The starting design, a helical minibinder of 77 residues, sat with its first and third helices against a patch of strands and loops on the outer-membrane lipoprotein LolB. All structures and binding effects described here were computed, and experiments might show something different.

Target sequence: MKRLLLVVLTSSWLVACSSVPEPTTHTTVAAAAINGQQQQLQQLDQWRLRGQMALFDLRQDDRHGLYIDWFYSAELLTMRFSHPLRGTIARLEQRKGYAELIDDDDNRYYGRNAQELLLKYFNIDLPVDMLNSVVMGKQLPTMAETKYQLQATDTQQLALLSDFVMVAADQLWNAQLRQYQPVNGIYVPHSIDLTAQTWRLKLKVSEWKF

Starting binder sequence: SIAESRENKRFAQLLFRAYYEYARSAAKGGAALREIDRIRAEFERALAALPPDASREQILAVLVEYVKKLEQVLENQ

This is the structural model for those sequences.
Amino acid sequence: MKRLLLVVLTSSWLVACSSVPEPTTHTTVAAAAINGQQQQLQQLDQWRLRGQMALFDLRQDDRHGLYIDWFYSAELLTMRFSHPLRGTIARLEQRKGYAELIDDDDNRYYGRNAQELLLKYFNIDLPVDMLNSVVMGKQLPTMAETKYQLQATDTQQLALLSDFVMVAADQLWNAQLRQYQPVNGIYVPHSIDLTAQTWRLKLKVSEWKF
Amino acid sequence: SIAESRENKRFAQLLFRAYYEYARSAAKGGAALREIDRIRAEFERALAALPPDASREQILAVLVEYVKKLEQVLENQ
């Protein structure tokens, strides 16, 4: 019994010490540093990410932890949600003007877009169109209160989008993008934290492909 | 407080302006432009109609409503 209590106490200490330090962020940076990063992101025709998503329903004080496999291109969006023990629980595909959702009982649902299907059938109101741009750090003209993390490379200094606010899906979202790492020479975030009045989304990316 | 409400209203106006400018740049014709400008005027009136101590929630509800109207104009053009 005393040895079990010691293990529990040390495990609690390790959890408390695992916090990632906040980066230094800047409101005013050189336009060339912003454009250098954003032009690299704009060259990507498609991307895929895999990771873990925590989705918090703040009204009901409820949370959902899922694995996500997310593919995006101009012609096709796919999202696969899975549970660590049950496997795939939903698959979602969106094309222009058409979306389909398949649940874990092979029921098929149709709609105009992914956001509509997630809201109607899963009661999840996520700003999917915003997310497709912001998860990689792409800046949109409707963002406000933008802040940047400076990153030196061999040839230039880049300004990586780190914080912003934006209206989407009928709410104001506050966003933090963190843990930028280079993938094929392009810096992309591996921690995405979005908070609105009724929802919070935390995404930890384990793998980017593009 | 009145000071906090004033600050929140200023924030809502700045953020709405970003959406307004984007919507005008994306408009495909004069009918859409006139509707976008009408929505801006309505937003300013709705914000001004709030009490001087309006809560952040009340102010953001106005912002979200009028951004949605701008988005609907662009969607329907």

On binder helix 1, F11 lay against target E145, V165 and L172, and Y22 against target P141 and T142. Between them, Y19 touched target T142 and V167 and hydrogen-bonded to the V167 backbone. On helix 3, L60 met target L172, V64 met D170 and Q171, and V67 met V167, while K68 formed a salt bridge with target D170. Each candidate was built from and compared with the best design so far, the incumbent.

The first candidate, F11L/V64E/K68E, was strongly disfavored by the calculation. It could not be placed reliably on LolB. Leucine offered less surface than the ring it replaced, and both glutamates fell where the binder had faced the acidic target D170, so lost packing and charge repulsion were plausible causes, though the swaps could not be judged separately.

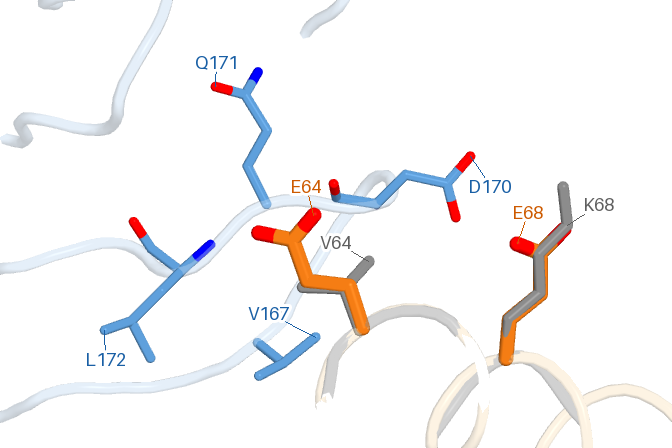
V64→E/K68→E laid onto the earlier pose, with old side chains in gray, new ones in orange and target V167, D170, Q171 and L172 in blue. Dashes in these pictures mark polar contacts in a single prediction; the discussion ignores those that don't recur across predictions.

Predicted binding was far weaker for F11→N/Y19→V/V64→R, which also lacked a dependable pose. The candidate gave up the aromatic rings that had covered target V165, L172 and V167. A small polar asparagine and a short valine probably covered these hydrophobic strand residues poorly.

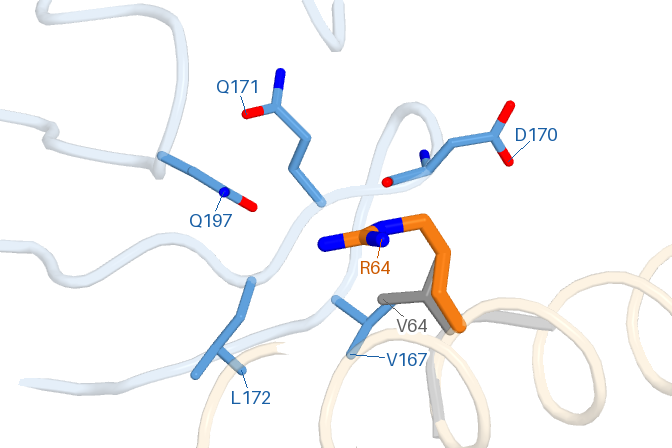
V64→R superimposed on the earlier pose, near target D170, Q171 and L172.

Y19→H outperformed the starting design in silico by a wide margin and became the incumbent. Histidine stayed against target T142 and V167 but lost the backbone hydrogen bond, while binder L15 gained contact with V167 and binder A18 with T142. The smaller ring may have let helix 1 settle closer, with the added packing outweighing the lost bond.

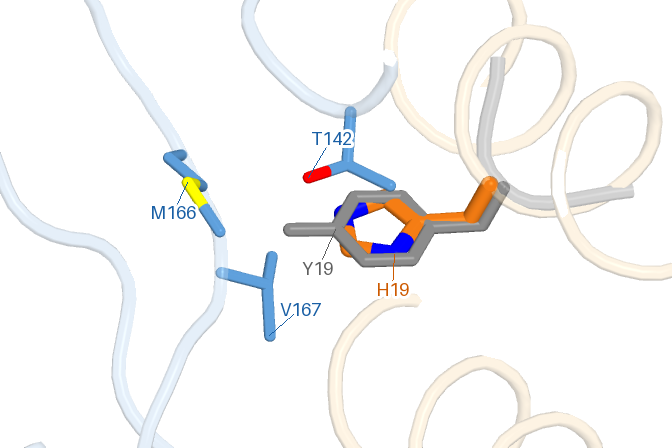
Y19→H beside target T142, M166 and V167.

F11→L/V64→R/K68→E was expected to hurt binding severely. No trustworthy pose emerged, leaving only the old contacts as a guide. As in the first candidate, the ring over target V165 and L172 was removed and the lysine paired with target D170 became an acid, and either change could have contributed.

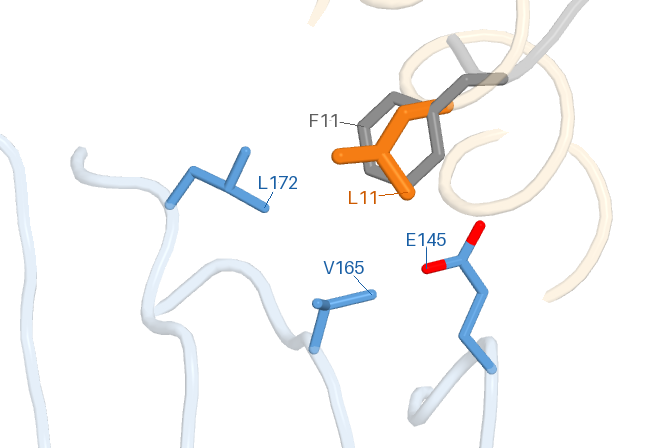
F11→L with target E145, V165 and L172.

The calculation heavily disfavored L15→F/Y22→S/L60→Y, and its placement on the target was uncertain. Serine could hardly replace a tyrosine ring against target P141 and T142, while the larger side chains at binder positions 15 and 60 may have crowded target V167 and L172. Their separate effects were unresolved.

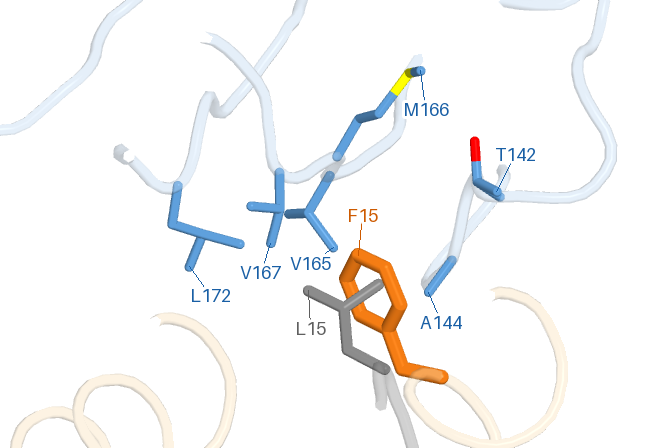
L15→F among target T142, A144, V165, V167 and L172.

E57→D left predicted binding essentially unchanged, and the incumbent stood. The glutamate had only grazed target Q197, and the shorter aspartate made no lasting contact, which suggested that little depended on this edge of helix 3.

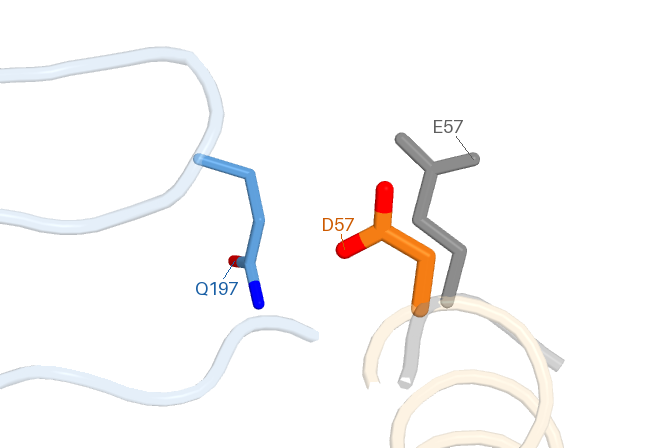
E57→D near target Q197.

A18→K/H19→Q/V67→I was predicted to improve binding and was carried forward. Where alanine had touched only target T142, the long lysine side chain extended along the loop to M143 and A144. Binder Q19 kept target T142 but lost V167, which I67 contacted as valine had. Elsewhere, binder L15 shifted from target V167 to L172, F11 lost target L172, and V64 lost target Q171. Broader coverage of the loop may have offset these losses, although no swap was isolated.

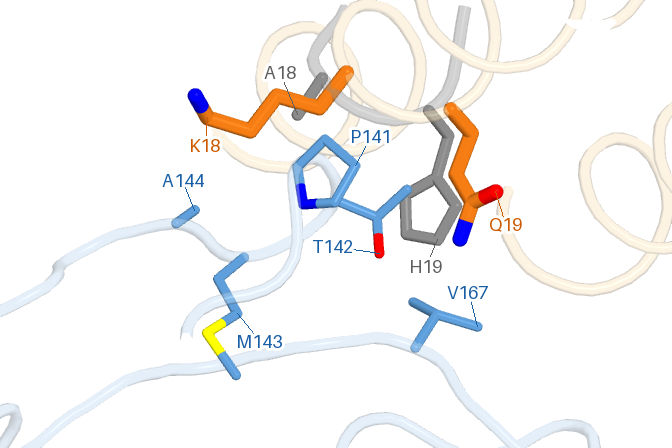
A18→K/H19→Q with target P141, T142, M143, A144 and V167.

With L14→R/Q19→H/I67→V, predicted binding was stronger again, giving a new incumbent that retained K18. Binder L14 had merely brushed target A144 and E145, whereas arginine formed a salt bridge with E145. The restored histidine touched both T142 and V167 of the target, and valine at position 67 stayed on V167. Binder F11 and V64 recovered their lost contacts and L15 moved back to target V167, though K18 withdrew from M143 and A144. The gain could have come from the charge pair, the recovered packing or both.

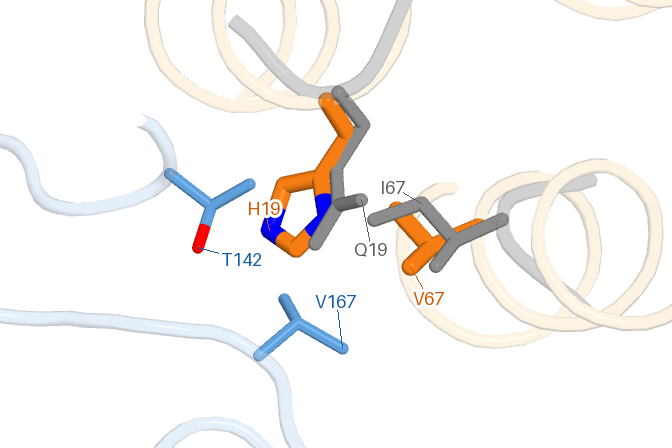
Q19→H/I67→V beside target T142 and V167.

H19→L greatly underperformed the incumbent in silico. Leucine kept contact with target T142 but not V167, and binder L15 and L63 lost V167 as well. Binder K18 moved from target T142 to M143, hydrogen-bonding to its backbone. Greater hydrophobicity was thus no substitute for histidine, whose compact, flat ring seemed to seat the neighboring side chains around V167 better than either branched leucine or bulky tyrosine.

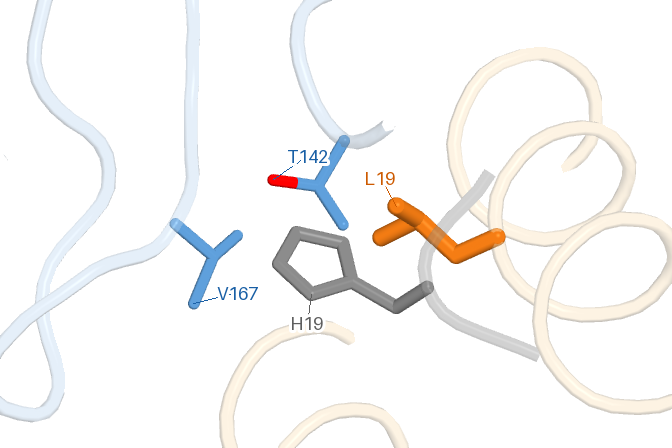
H19→L with target T142 and V167.

The calculation was indifferent to S1→N, which was not kept. Neither residue, at the binder's amino terminus, made any persistent contact with LolB.

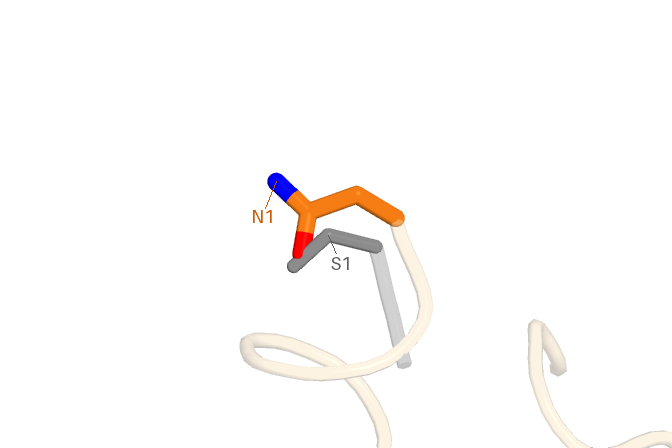
S1→N, with no target residue close enough to be drawn.

R14→G/L15→F/E71→R was predicted to impair binding sharply, and no binding arrangement could be assigned with confidence. Replacing binder E71 might have relieved repulsion from target D170, but any such benefit was hidden. Glycine removed the side chain paired with target E145 and tends to destabilize helices. Phenylalanine at position 15 had now appeared in two poorly ranked candidates, consistent with crowding near target V167 without proving it.

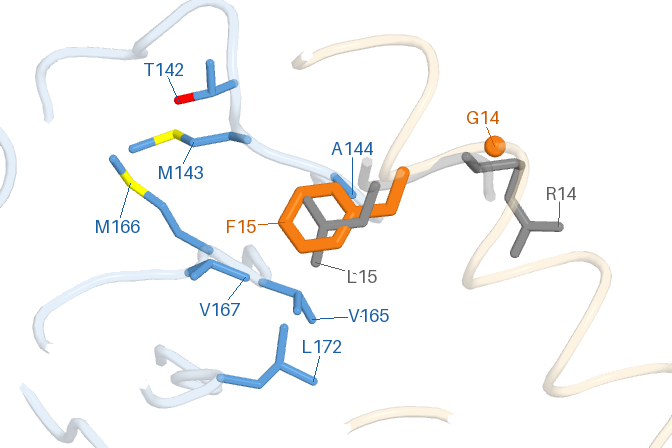
L15→F/R14→G near target T142, A144, V165, V167 and L172.

V64→A gave weaker predicted binding and was set aside. Alanine still touched target D170 but no longer reached Q171, so a lone methyl group was probably too short to fill this part of the interface.

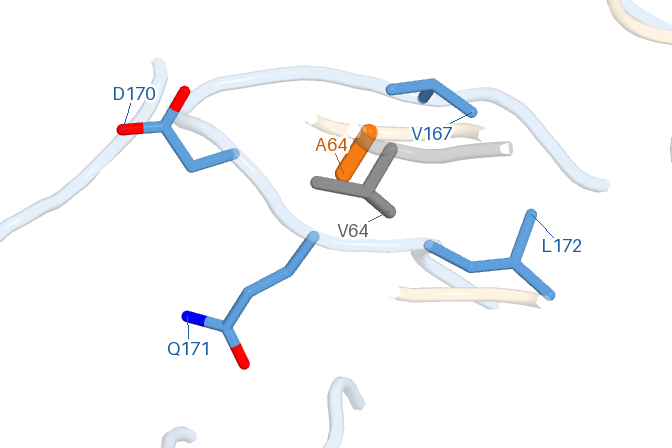
V64→A with target V167, D170, Q171 and L172.

L15→V was favored by the calculation and took over as the incumbent. Valine rested on target A144, where leucine had rested on V167. Binder K18 regained target M143 and A144, and binder H19 formed a hydrogen bond to the V167 backbone. Although valine generally suits a helix less well than leucine, its shorter side chain apparently allowed its neighbors a closer fit to both loop and strand.

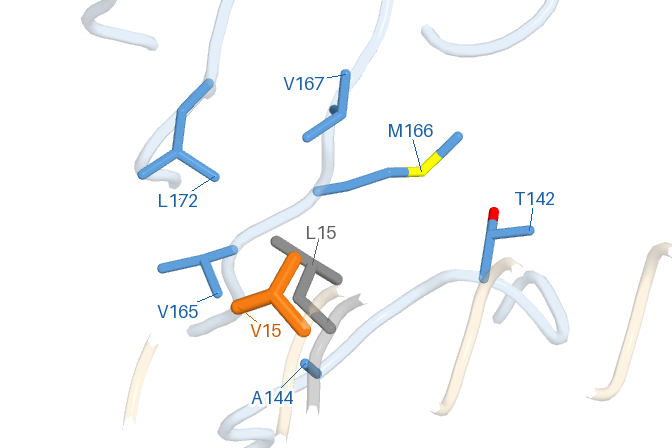
L15→V among target T142, A144, V165, V167 and L172.

V64→E alone performed about as well in silico as the incumbent, which was retained. Glutamate kept the contacts with target D170 and Q171, lost the one that valine now made with V167, and hydrogen-bonded to the backbone of target L172. That bond may have balanced the cost of placing an acid near D170. The result made this swap a less likely cause of the first candidate's decline, although the surrounding design had since changed.

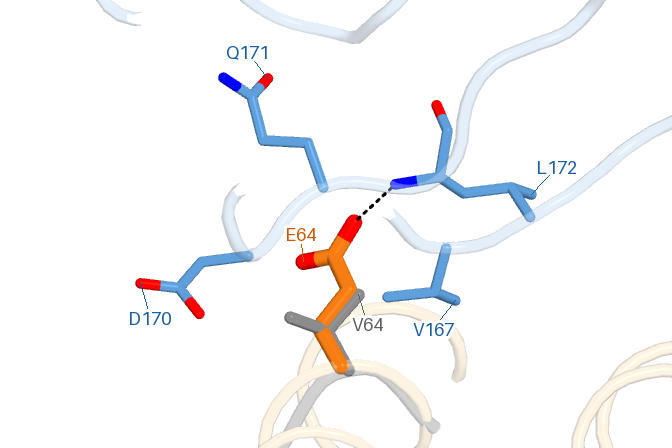
V64→E beside target V167, D170, Q171 and L172.

R14→I was expected neither to help nor to hurt appreciably, and arginine stayed. The salt bridge with target E145 gave way to glancing contact with A144 and E145, while binder V15 lost target A144 and V64 lost target V167. The bridge therefore seemed to add little, as is common for charge pairs that must compete with water.

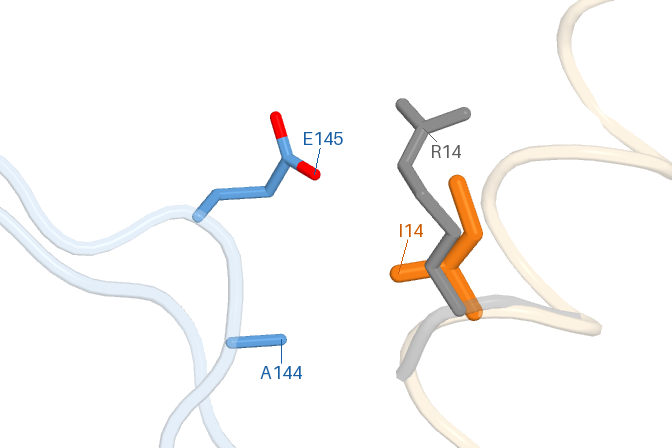
R14→I near target A144 and E145.

For V64→R, predicted binding was about the same, and valine was kept. Arginine lay along target D170 and Q171 and hydrogen-bonded to the D170 backbone, but did not touch V167. Binder K68 lost its packing and salt bridge with D170, while the like-charged binder E71 was no longer close to that aspartate. These gains and losses may have roughly cancelled.

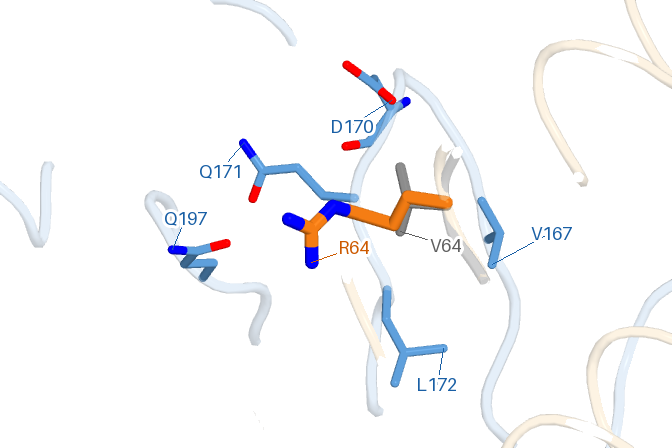
V64→R with target V167, D170, Q171, L172 and Q197.

The best design overall carried L14→R/L15→V/A18→K/Y19→H, all on helix 1. Its interface was modelled with confidence, and its predicted binding was far stronger than that of the starting design.

Final binder sequence: SIAESRENKRFAQRVFRKHYEYARSAAKGGAALREIDRIRAEFERALAALPPDASREQILAVLVEYVKKLEQVLENQ

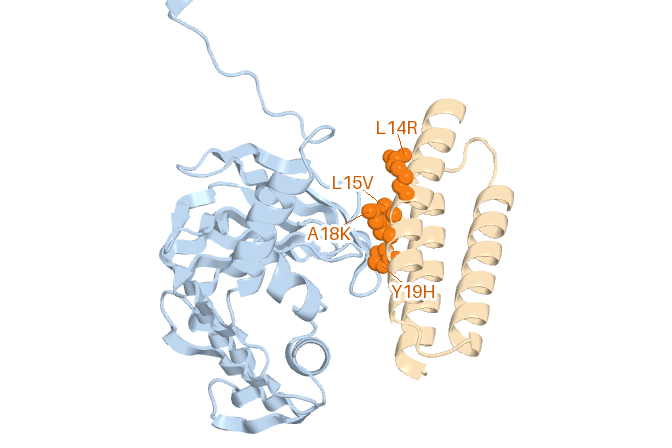
The final complex, with LolB in pale blue, the binder in pale orange and the side chains that differ from the start as orange spheres.

Taken together, the predictions favored a binder that covered the hydrophobic strand residues V165, V167 and L172 of LolB while fitting closely along its loop from P141 to E145. The clearest preferences were for compact side chains on binder helix 1: histidine over tyrosine or leucine at position 19, and valine over leucine at 15. Lysine at 18 extended the loop contact, although its effect was never isolated. Position 64 appeared to need enough size to reach target Q171, with valine, glutamate and arginine all serving, and position 14 accepted either arginine or isoleucine.

The rest of the interface was carried by binder aromatics F11 and Y22, the aliphatic L60, L63 and V67, and K68 opposite target D170. The calculations argued directly against leucine at 19 and alanine at 64. Smaller residues at 11 or 22, aromatics at 15 or 60, glycine at 14 and an acid at 68 appeared only in strongly disfavored combinations, so the case for avoiding each was suggestive but less certain.